# Substitutions in a minibinder against a Serratia DUF7668 protein

The site on this DUF7668 domain-containing protein from Serratia poses a problem of mixed chemistry. Acidic and basic side chains lie among aromatic and aliphatic ones, across both helices and strands, so a binder must cover nonpolar surface while accommodating charges of either sign.

Target sequence: MREQRVEVLNVAYELIEDFLSHMSNGDYVFLKDKYGVSDAVAVEMRAFLEENVDEINAVILPPPRQIAFNERGGRVPLAAYGEQDENYCWRVECLLWIDGRESEITAYFDLFHENEVFRIEYLYLGS

Starting binder, 70 residues: LTREQELAILAAGARFPAQIKKIAKEAREQDKEEGKVESEEQKSARRRKAIEEMEEAEKEFLEFLKSVDA

Computed backbone of the complex, before any changes:
Amino acid sequence: MREQRVEVLNVAYELIEDFLSHMSNGDYVFLKDKYGVSDAVAVEMRAFLEENVDEINAVILPPPRQIAFNERGGRVPLAAYGEQDENYCWRVECLLWIDGRESEITAYFDLFHENEVFRIEYLYLGS
Amino acid sequence: LTREQELAILAAGARFPAQIKKIAKEAREQDKEEGKVESEEQKSARRRKAIEEMEEAEKEFLEFLKSVDA
């Protein structure tokens, strides 16, 4: 793994952990202010969670750090794609852990590195 | 507000979430399309376009609400 890719994965993990923590708490004001999640996108996010997560107060997390970047069962739980796009834009996929268990739900983000600042853009949830 | 205006607002308020859900469902169905060859950039672009469509639907809904109040 190249040094830049290690940095990308570590930053992605931290940003996604923060994002998922606020999503788990229903803190849509924070998600809008920090991550640019529009009200329309928040409506869709809430609808998806209500339809696909059994418990209202479920704790939603990224994969445990120990396994997040390692292939298991033909899939890397938190993956960044962008080796040919070393223009500081990576497509990031994060399999969710819900109440401490691996789920069938993936969160999709784009990660940007511009002017020495990393940021993520939330796309949506899928299963 | 007249009764007819109130009913129109309620109808629009029901259609907006349904429209959002439909946009997302169509994007997810395209993500699962059998036999489709796509780059990761193409997948991200489709997901971003779905987000743009949702935001445009919200803009139209808010403009409708504003027009009823005039």
């Amino acid at each position: 793994m190249r040094e830049q890719r290690v940095e990308v994965l570590n930053v992605a993990y931290e940003l996604i952990e923060d994002f998922l923590s606020h999503m788990s708490n229903g803190d849509y004001v924070f998600l809008k202010d920090k991550y640019g999640v529009s009200d329309a996108v928040a409506v869709e996010m809430r609808a998806f969670l209500e339809e696909n997560v059994d418990e209202i107060n479920a704790v939603i997390l990224p994969p445990p750090r120990q396994i997040a970047f390692n292939e298991r069962g033909g899939r890397v739980p938190l993956a960044a794609y962008g080796e040919q796009d070393e223009n500081y834009c990576w497509r990031v996929e994060c399999l969710l852990w819900i109440d401490g268990r691996e789920s069938e739900i993936t969160a999709y983000f784009d990660l940007f590195h511009e002017n020495e600042v990393f940021r993520i853009e939330y796309l949506y949830l899928g299963s | 507000l007249t009764r007819e205006q109130e009913l129109a607002i309620l109808a629009a308020g029901a259609r907006f979430p349904a429209q959002i859900k439909k946009i997302a469902k169509e994007a997810r169905e395209q993500d699962k399309e059998e036999g489709k060859v796509e780059s990761e950039e193409q997948k991200s672009a489709r997901r971003r376009k779905a987000i743009e469509e949702m935001e445009e639907a919200e803009k139209e809904f808010l403009e409708f609400l504003k027009s009823v109040d005039a």

Every structure and outcome here reflects a computational prediction of the interface, and none is a laboratory measurement. Each step is compared with the template, the best design up to that point.

## Contacts around the target's helical face

In the first step, the predicted grip of the K32N/E58D variant on the target loosens. In the template, binder Lys32 only grazes target Ser127, while binder Glu58 rests against target Ala40, close to the like-charged Asp39. The variant has no reliable placement. A shorter Asp58 may keep the repulsion while offering less packing, but the two substitutions cannot be separated.

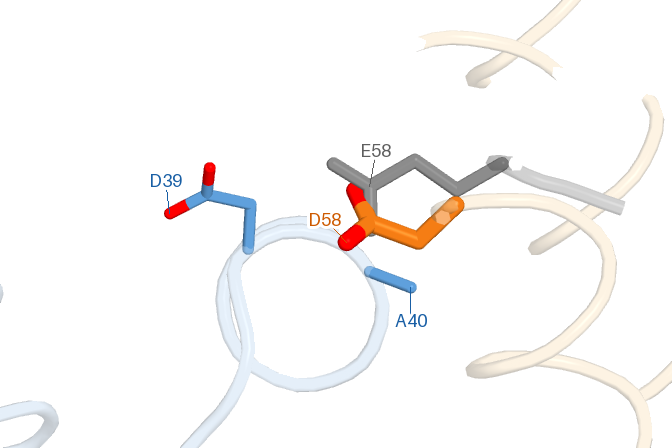
E58D beside target Asp39 and Ala40, with the old side chain gray, the new one orange and target residues blue. Only one of the repeated predictions is pictured each time, with dashes for its possible hydrogen bonds; the text counts only contacts that most of the models share.

With R28Y, predicted binding weakens. Arg28, on binder helix 1, forms a salt bridge with target Glu44, lies against Phe48 and hydrogen-bonds to the Leu125 backbone. Tyrosine cannot supply the charge, which probably explains why the variant finds no dependable position.

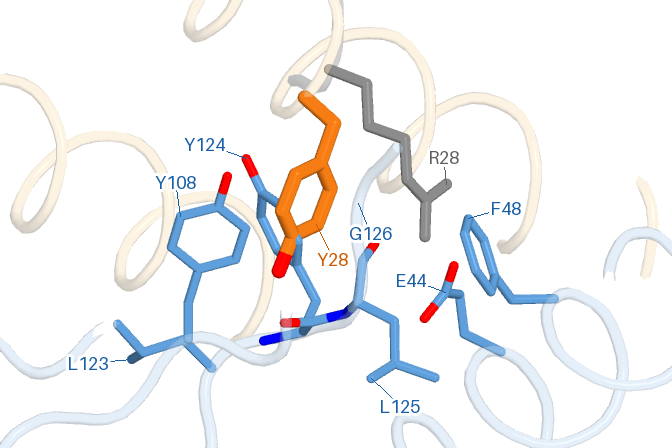
R28Y laid onto the template's pose, near target Glu44, Phe48 and Leu125.

With E58R, the binder is expected to bind less tightly. A positive charge on helix 2 might seem to suit target Asp39, yet the complex becomes uncertain. Since the shorter aspartate also appears in a weaker variant, glutamate's fit against target Ala40 may matter more than its charge.

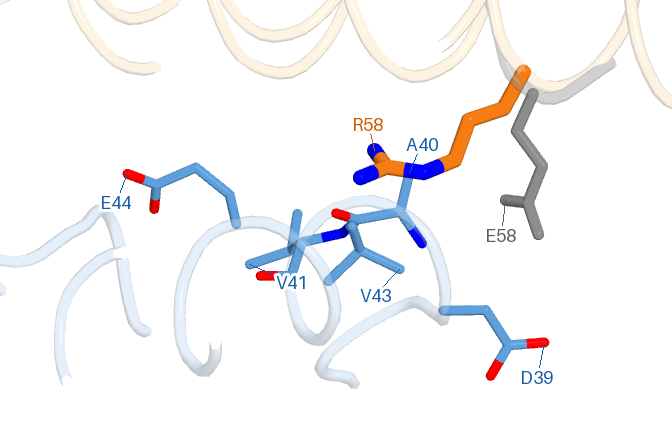
E58R laid onto the template's pose, near target Asp39 and Ala40.

The computed binding call for S44A/E55L is a loss. On binder helix 2, Ser44 touches target Arg91 and hydrogen-bonds to Asp110, and Glu55 hydrogen-bonds to target Ser38. Neither new side chain can form such bonds, and no trustworthy arrangement emerges. Either substitution could be responsible.

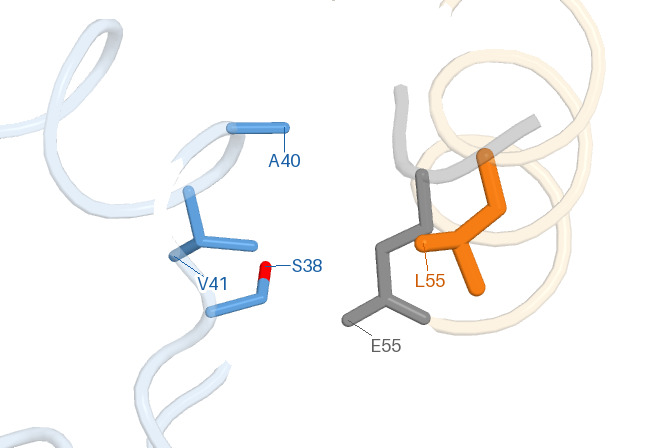
E55L laid onto the template's pose, near target Ser38, Ala40 and Val41.

M54K, when placed in the template, shifts predicted binding unfavorably. Met54, on binder helix 2, lies against target Glu44. Lysine could in principle pair with that acid, but the variant docks without certainty, suggesting that nonpolar packing is more useful here. The starting design remains the template.

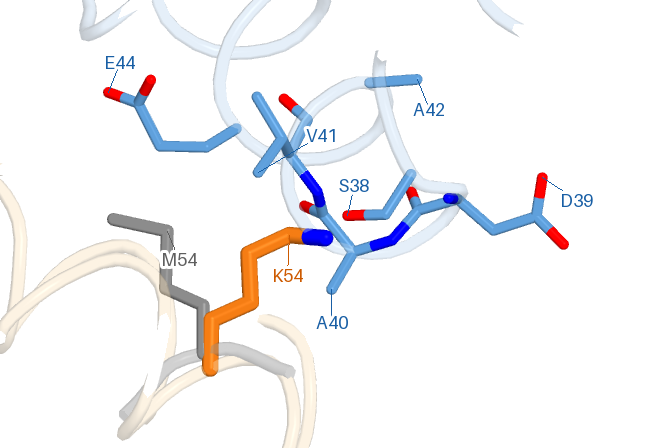
M54K laid onto the template's pose, near target Val41 and Glu44.

## Helix 2 and the target's strands

What R47W does to predicted binding is improve it greatly. Binder Arg47 contacts target Tyr108, Leu123 and Tyr124 and hydrogen-bonds to Tyr124, but it sits near the positive Arg91. Trp47 keeps just the packing against Leu123 and Tyr124. A broad, uncharged ring probably suits this nonpolar patch while relieving the repulsion.

Elsewhere, binder Ile20 gains contact with target Val43, while binder Ala27 leaves target Tyr124 and binder Arg48 loses its salt bridge to target Glu121. R47W is carried forward.

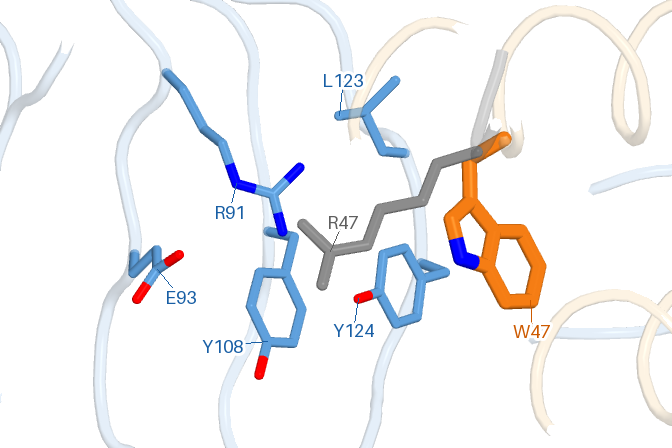
R47W among target Arg91, Tyr108, Leu123 and Tyr124.

The modelled grip of the E40I/K43A variant loosens sharply. Binder Glu40 lies against target Tyr81 and forms a salt bridge with Arg91, although it is also near the acidic Glu93. Binder Lys43 only brushes Arg91. The variant cannot be placed reliably, and the cost cannot be assigned to either substitution alone.

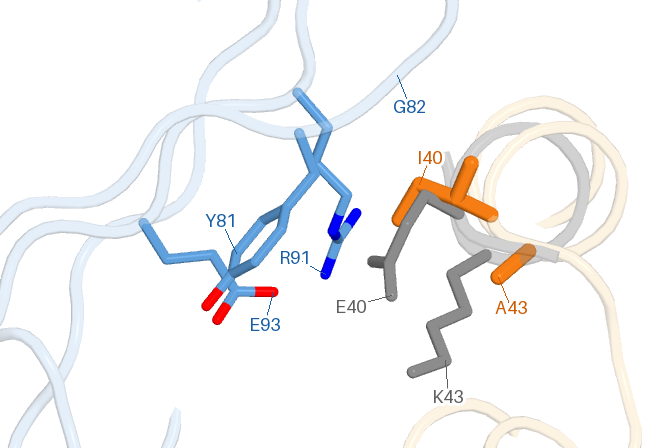
E40I/K43A laid onto the template's pose, near target Tyr81, Arg91 and Glu93.

With S44D, predicted binding weakens. In this template, binder Ser44 hydrogen-bonds to both target Arg91 and Asp110. The variant docks differently, leaving its Asp44 in marginal contact with target Asp39. A carboxylate probably cannot sit beside Asp110 as the small, neutral hydroxyl does.

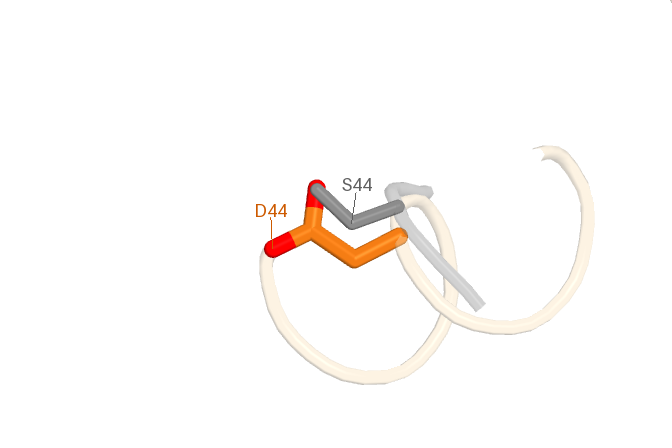
S44D, with the old binder laid onto the new pose and no target residue close enough to draw.

With S44E, the binder is expected to bind far less tightly. It too adopts a different orientation, trading both serine hydrogen bonds for a glancing contact with target Asp39. The longer acid presumably meets the same repulsion, with more bulk to accommodate.

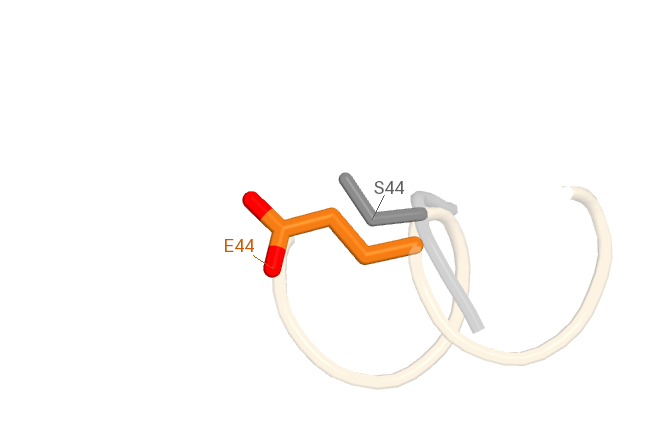
S44E, with the old binder laid onto the new pose and no target residue within drawing range.

The computed binding call for E40K is a gain. Binder Lys40 retains the packing against target Tyr81 and Arg91, and exchanges the salt bridge to Arg91 for one to Glu93. Removing an acid from beside Glu93 while preserving the packing is a plausible reason. E40K joins the template.

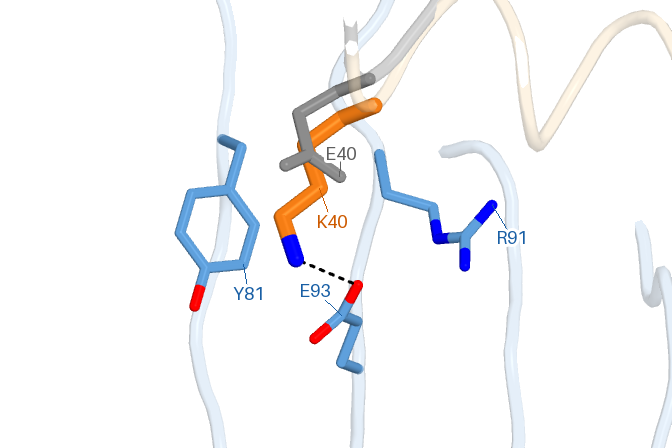
E40K beside target Tyr81, Arg91 and Glu93.

Placed in this template, S44V moves predicted binding in the unfavorable direction. Binder Val44 touches target Arg91 but forms neither of serine's hydrogen bonds. Binder Asp31 also loses its hydrogen bond to target Tyr124, and binder Lys40 no longer rests against target Tyr81 and Arg91. Even an uncharged replacement thus appears to unsettle the surrounding interface.

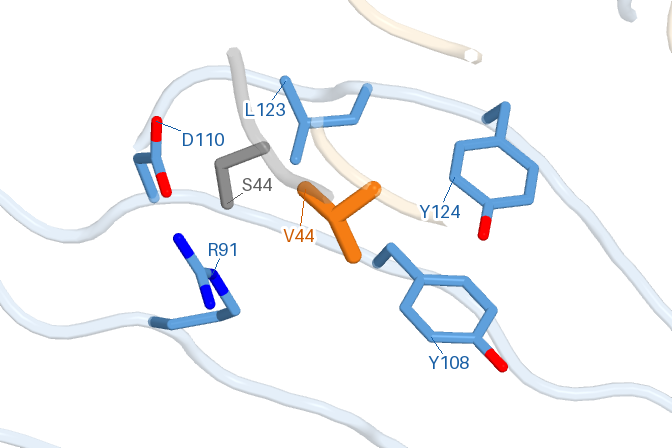
S44V near target Arg91, Asp110 and Tyr124.

## Positions across both binder helices

The predicted effect of I20V/K43R on binding is essentially nothing. On binder helix 1, Val20 contacts target Val43 and Glu44 as isoleucine does. On helix 2, position 43 swaps a faint contact with target Arg91 for one with Tyr124. Binder Arg48 gains target Glu121 and Leu123, while binder Trp47 loses Leu123. These shifts may offset one another, and the template stays.

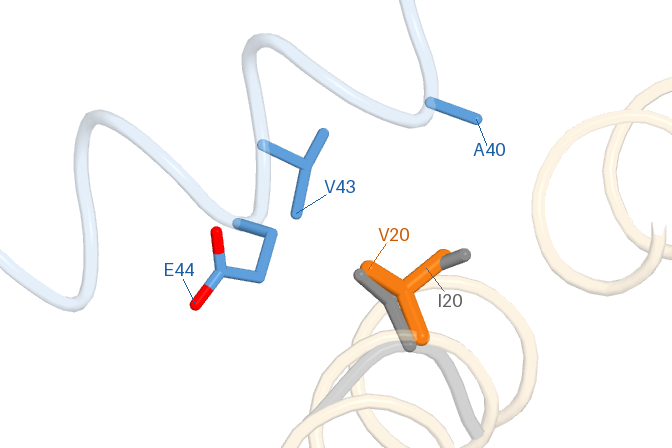
I20V beside target Ala40, Val43 and Glu44.

The modelled grip of the W47R/E55D variant loosens greatly. Binder Arg47 again lies against target Tyr108, Leu123 and Tyr124, and binder Asp55 keeps the hydrogen bond to target Ser38 but not the packing. Binder Ser44 loses its bond to target Arg91, although binder Arg48 gains target Glu121 and Leu123. Given the earlier effect of R47W alone, removing tryptophan is the likely main cause, though E55D may contribute.

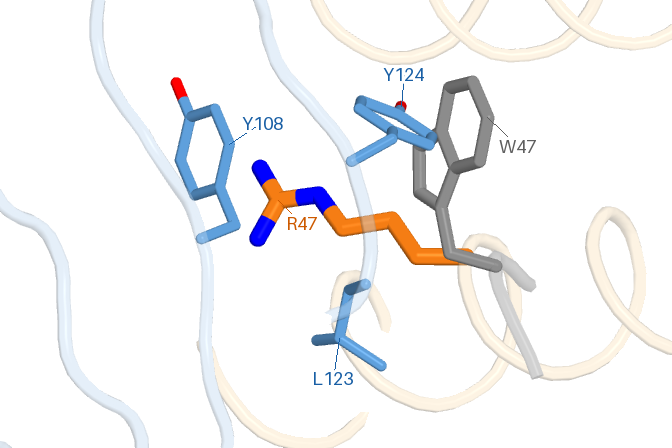
W47R beside target Tyr108, Leu123 and Tyr124.

With K40P, predicted binding holds steady. Binder Pro40 still contacts target Tyr81 and Arg91, without the salt bridge to Glu93. Binder Lys43 settles against target Arg91, while binder Trp47 and Met54 lose target Leu123 and Val41, respectively.

The salt bridge therefore seems dispensable, and E40K may help mainly by removing the acid. The earlier isoleucine also removes it, so that variant's loss may reflect its branched shape or the accompanying K43A. The template keeps Lys40.

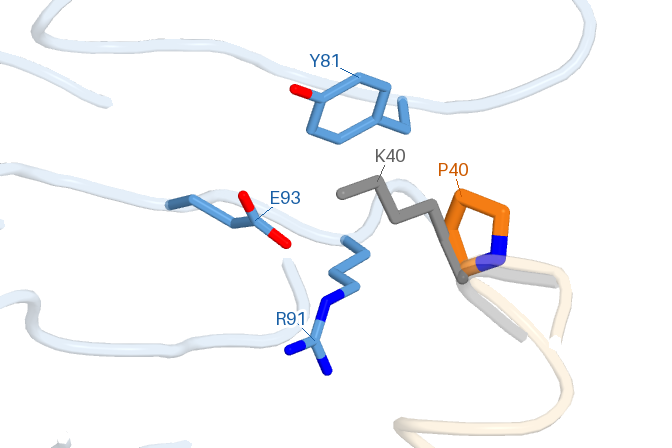
K40P near target Tyr81, Arg91 and Glu93.

With I20V alone, the binder is expected to bind about as tightly. Binder Val20 preserves the contacts with target Val43 and Glu44, though binder Met54 loses target Val41. Isoleucine's extra carbon appears to add little, which also suggests that K43R is close to neutral. Ile20 is retained.

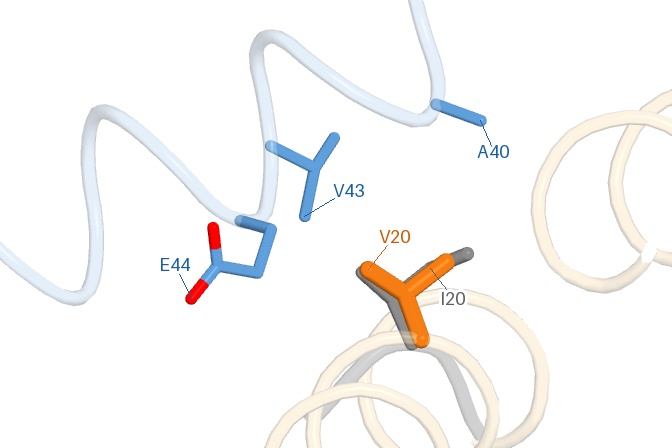
I20V against target Ala40, Val43 and Glu44.

The computed binding call for P17V/K36G is a gain. On binder helix 1, Pro17 hardly reaches target Val43, whereas Val17 packs against it. Binder position 36 lies in a loop and makes no lasting target contact as lysine or glycine. Added nonpolar contact, a more regular helix or an eased loop could each help, so neither substitution can take the credit. Both enter the template.

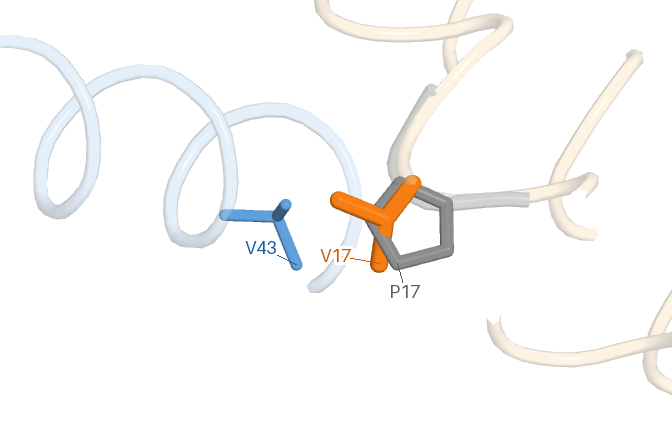
P17V beside target Val43.

S44V, when placed in the updated template, shifts predicted binding very unfavorably. Binder Val44 again touches target Arg91 without hydrogen-bonding to it or to Asp110. Binder Asp31 loses its bond to target Tyr124, and binder Lys40 shifts its packing from target Arg91 to Glu93. Binder Arg48 approaches the like-charged target Arg91, a repulsion that may deepen the loss despite a new bond from binder Glu58 to the target Asp39 backbone. Ser44 stays.

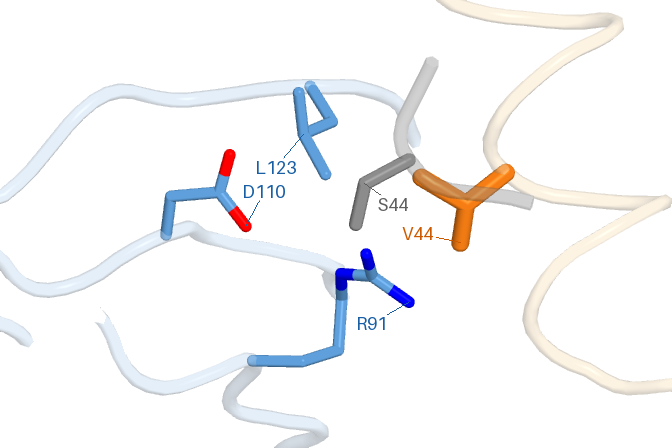
S44V near target Arg91, Asp110 and Leu123.

## The interface as a whole

The best design carries P17V/K36G/E40K/R47W. It is predicted to bind far better than the starting design, with a confidently modelled interface.

Final binder sequence: LTREQELAILAAGARFVAQIKKIAKEAREQDKEEGGVESKEQKSARWRKAIEEMEEAEKEFLEFLKSVDA

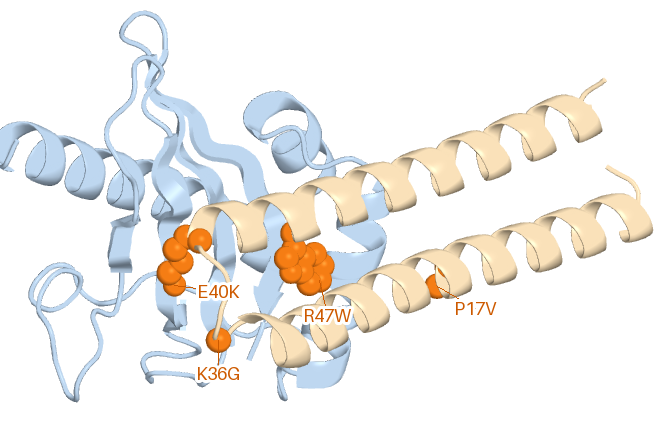
The final complex, with the target pale blue, the binder pale orange and side chains that differ from the start as orange spheres.

On the target's strands, the predictions favor a large aromatic residue at binder position 47, covering target Leu123 and Tyr124. They favor serine at binder position 44, where the hydroxyl bridges target Arg91 and Asp110. At binder position 40, lysine or proline is preferred to glutamate beside target Glu93.

On the helical face, they favor keeping binder Arg28 paired with target Glu44, along with binder Met54 and Glu58. Either isoleucine or valine at binder position 20 covers target Val43. Binder Val17 adds to that contact, though it is supported only together with Gly36. Binder Phe16, Ala24, Asp31, Arg48, Ile51 and Glu55 complete the interface but are not tested individually.

The predictions argue against acids or valine at binder position 44, arginine at 47 and tyrosine at 28. They also discourage adding a positive charge simply because a target acid is nearby, as with lysine at binder position 54 or arginine at 58.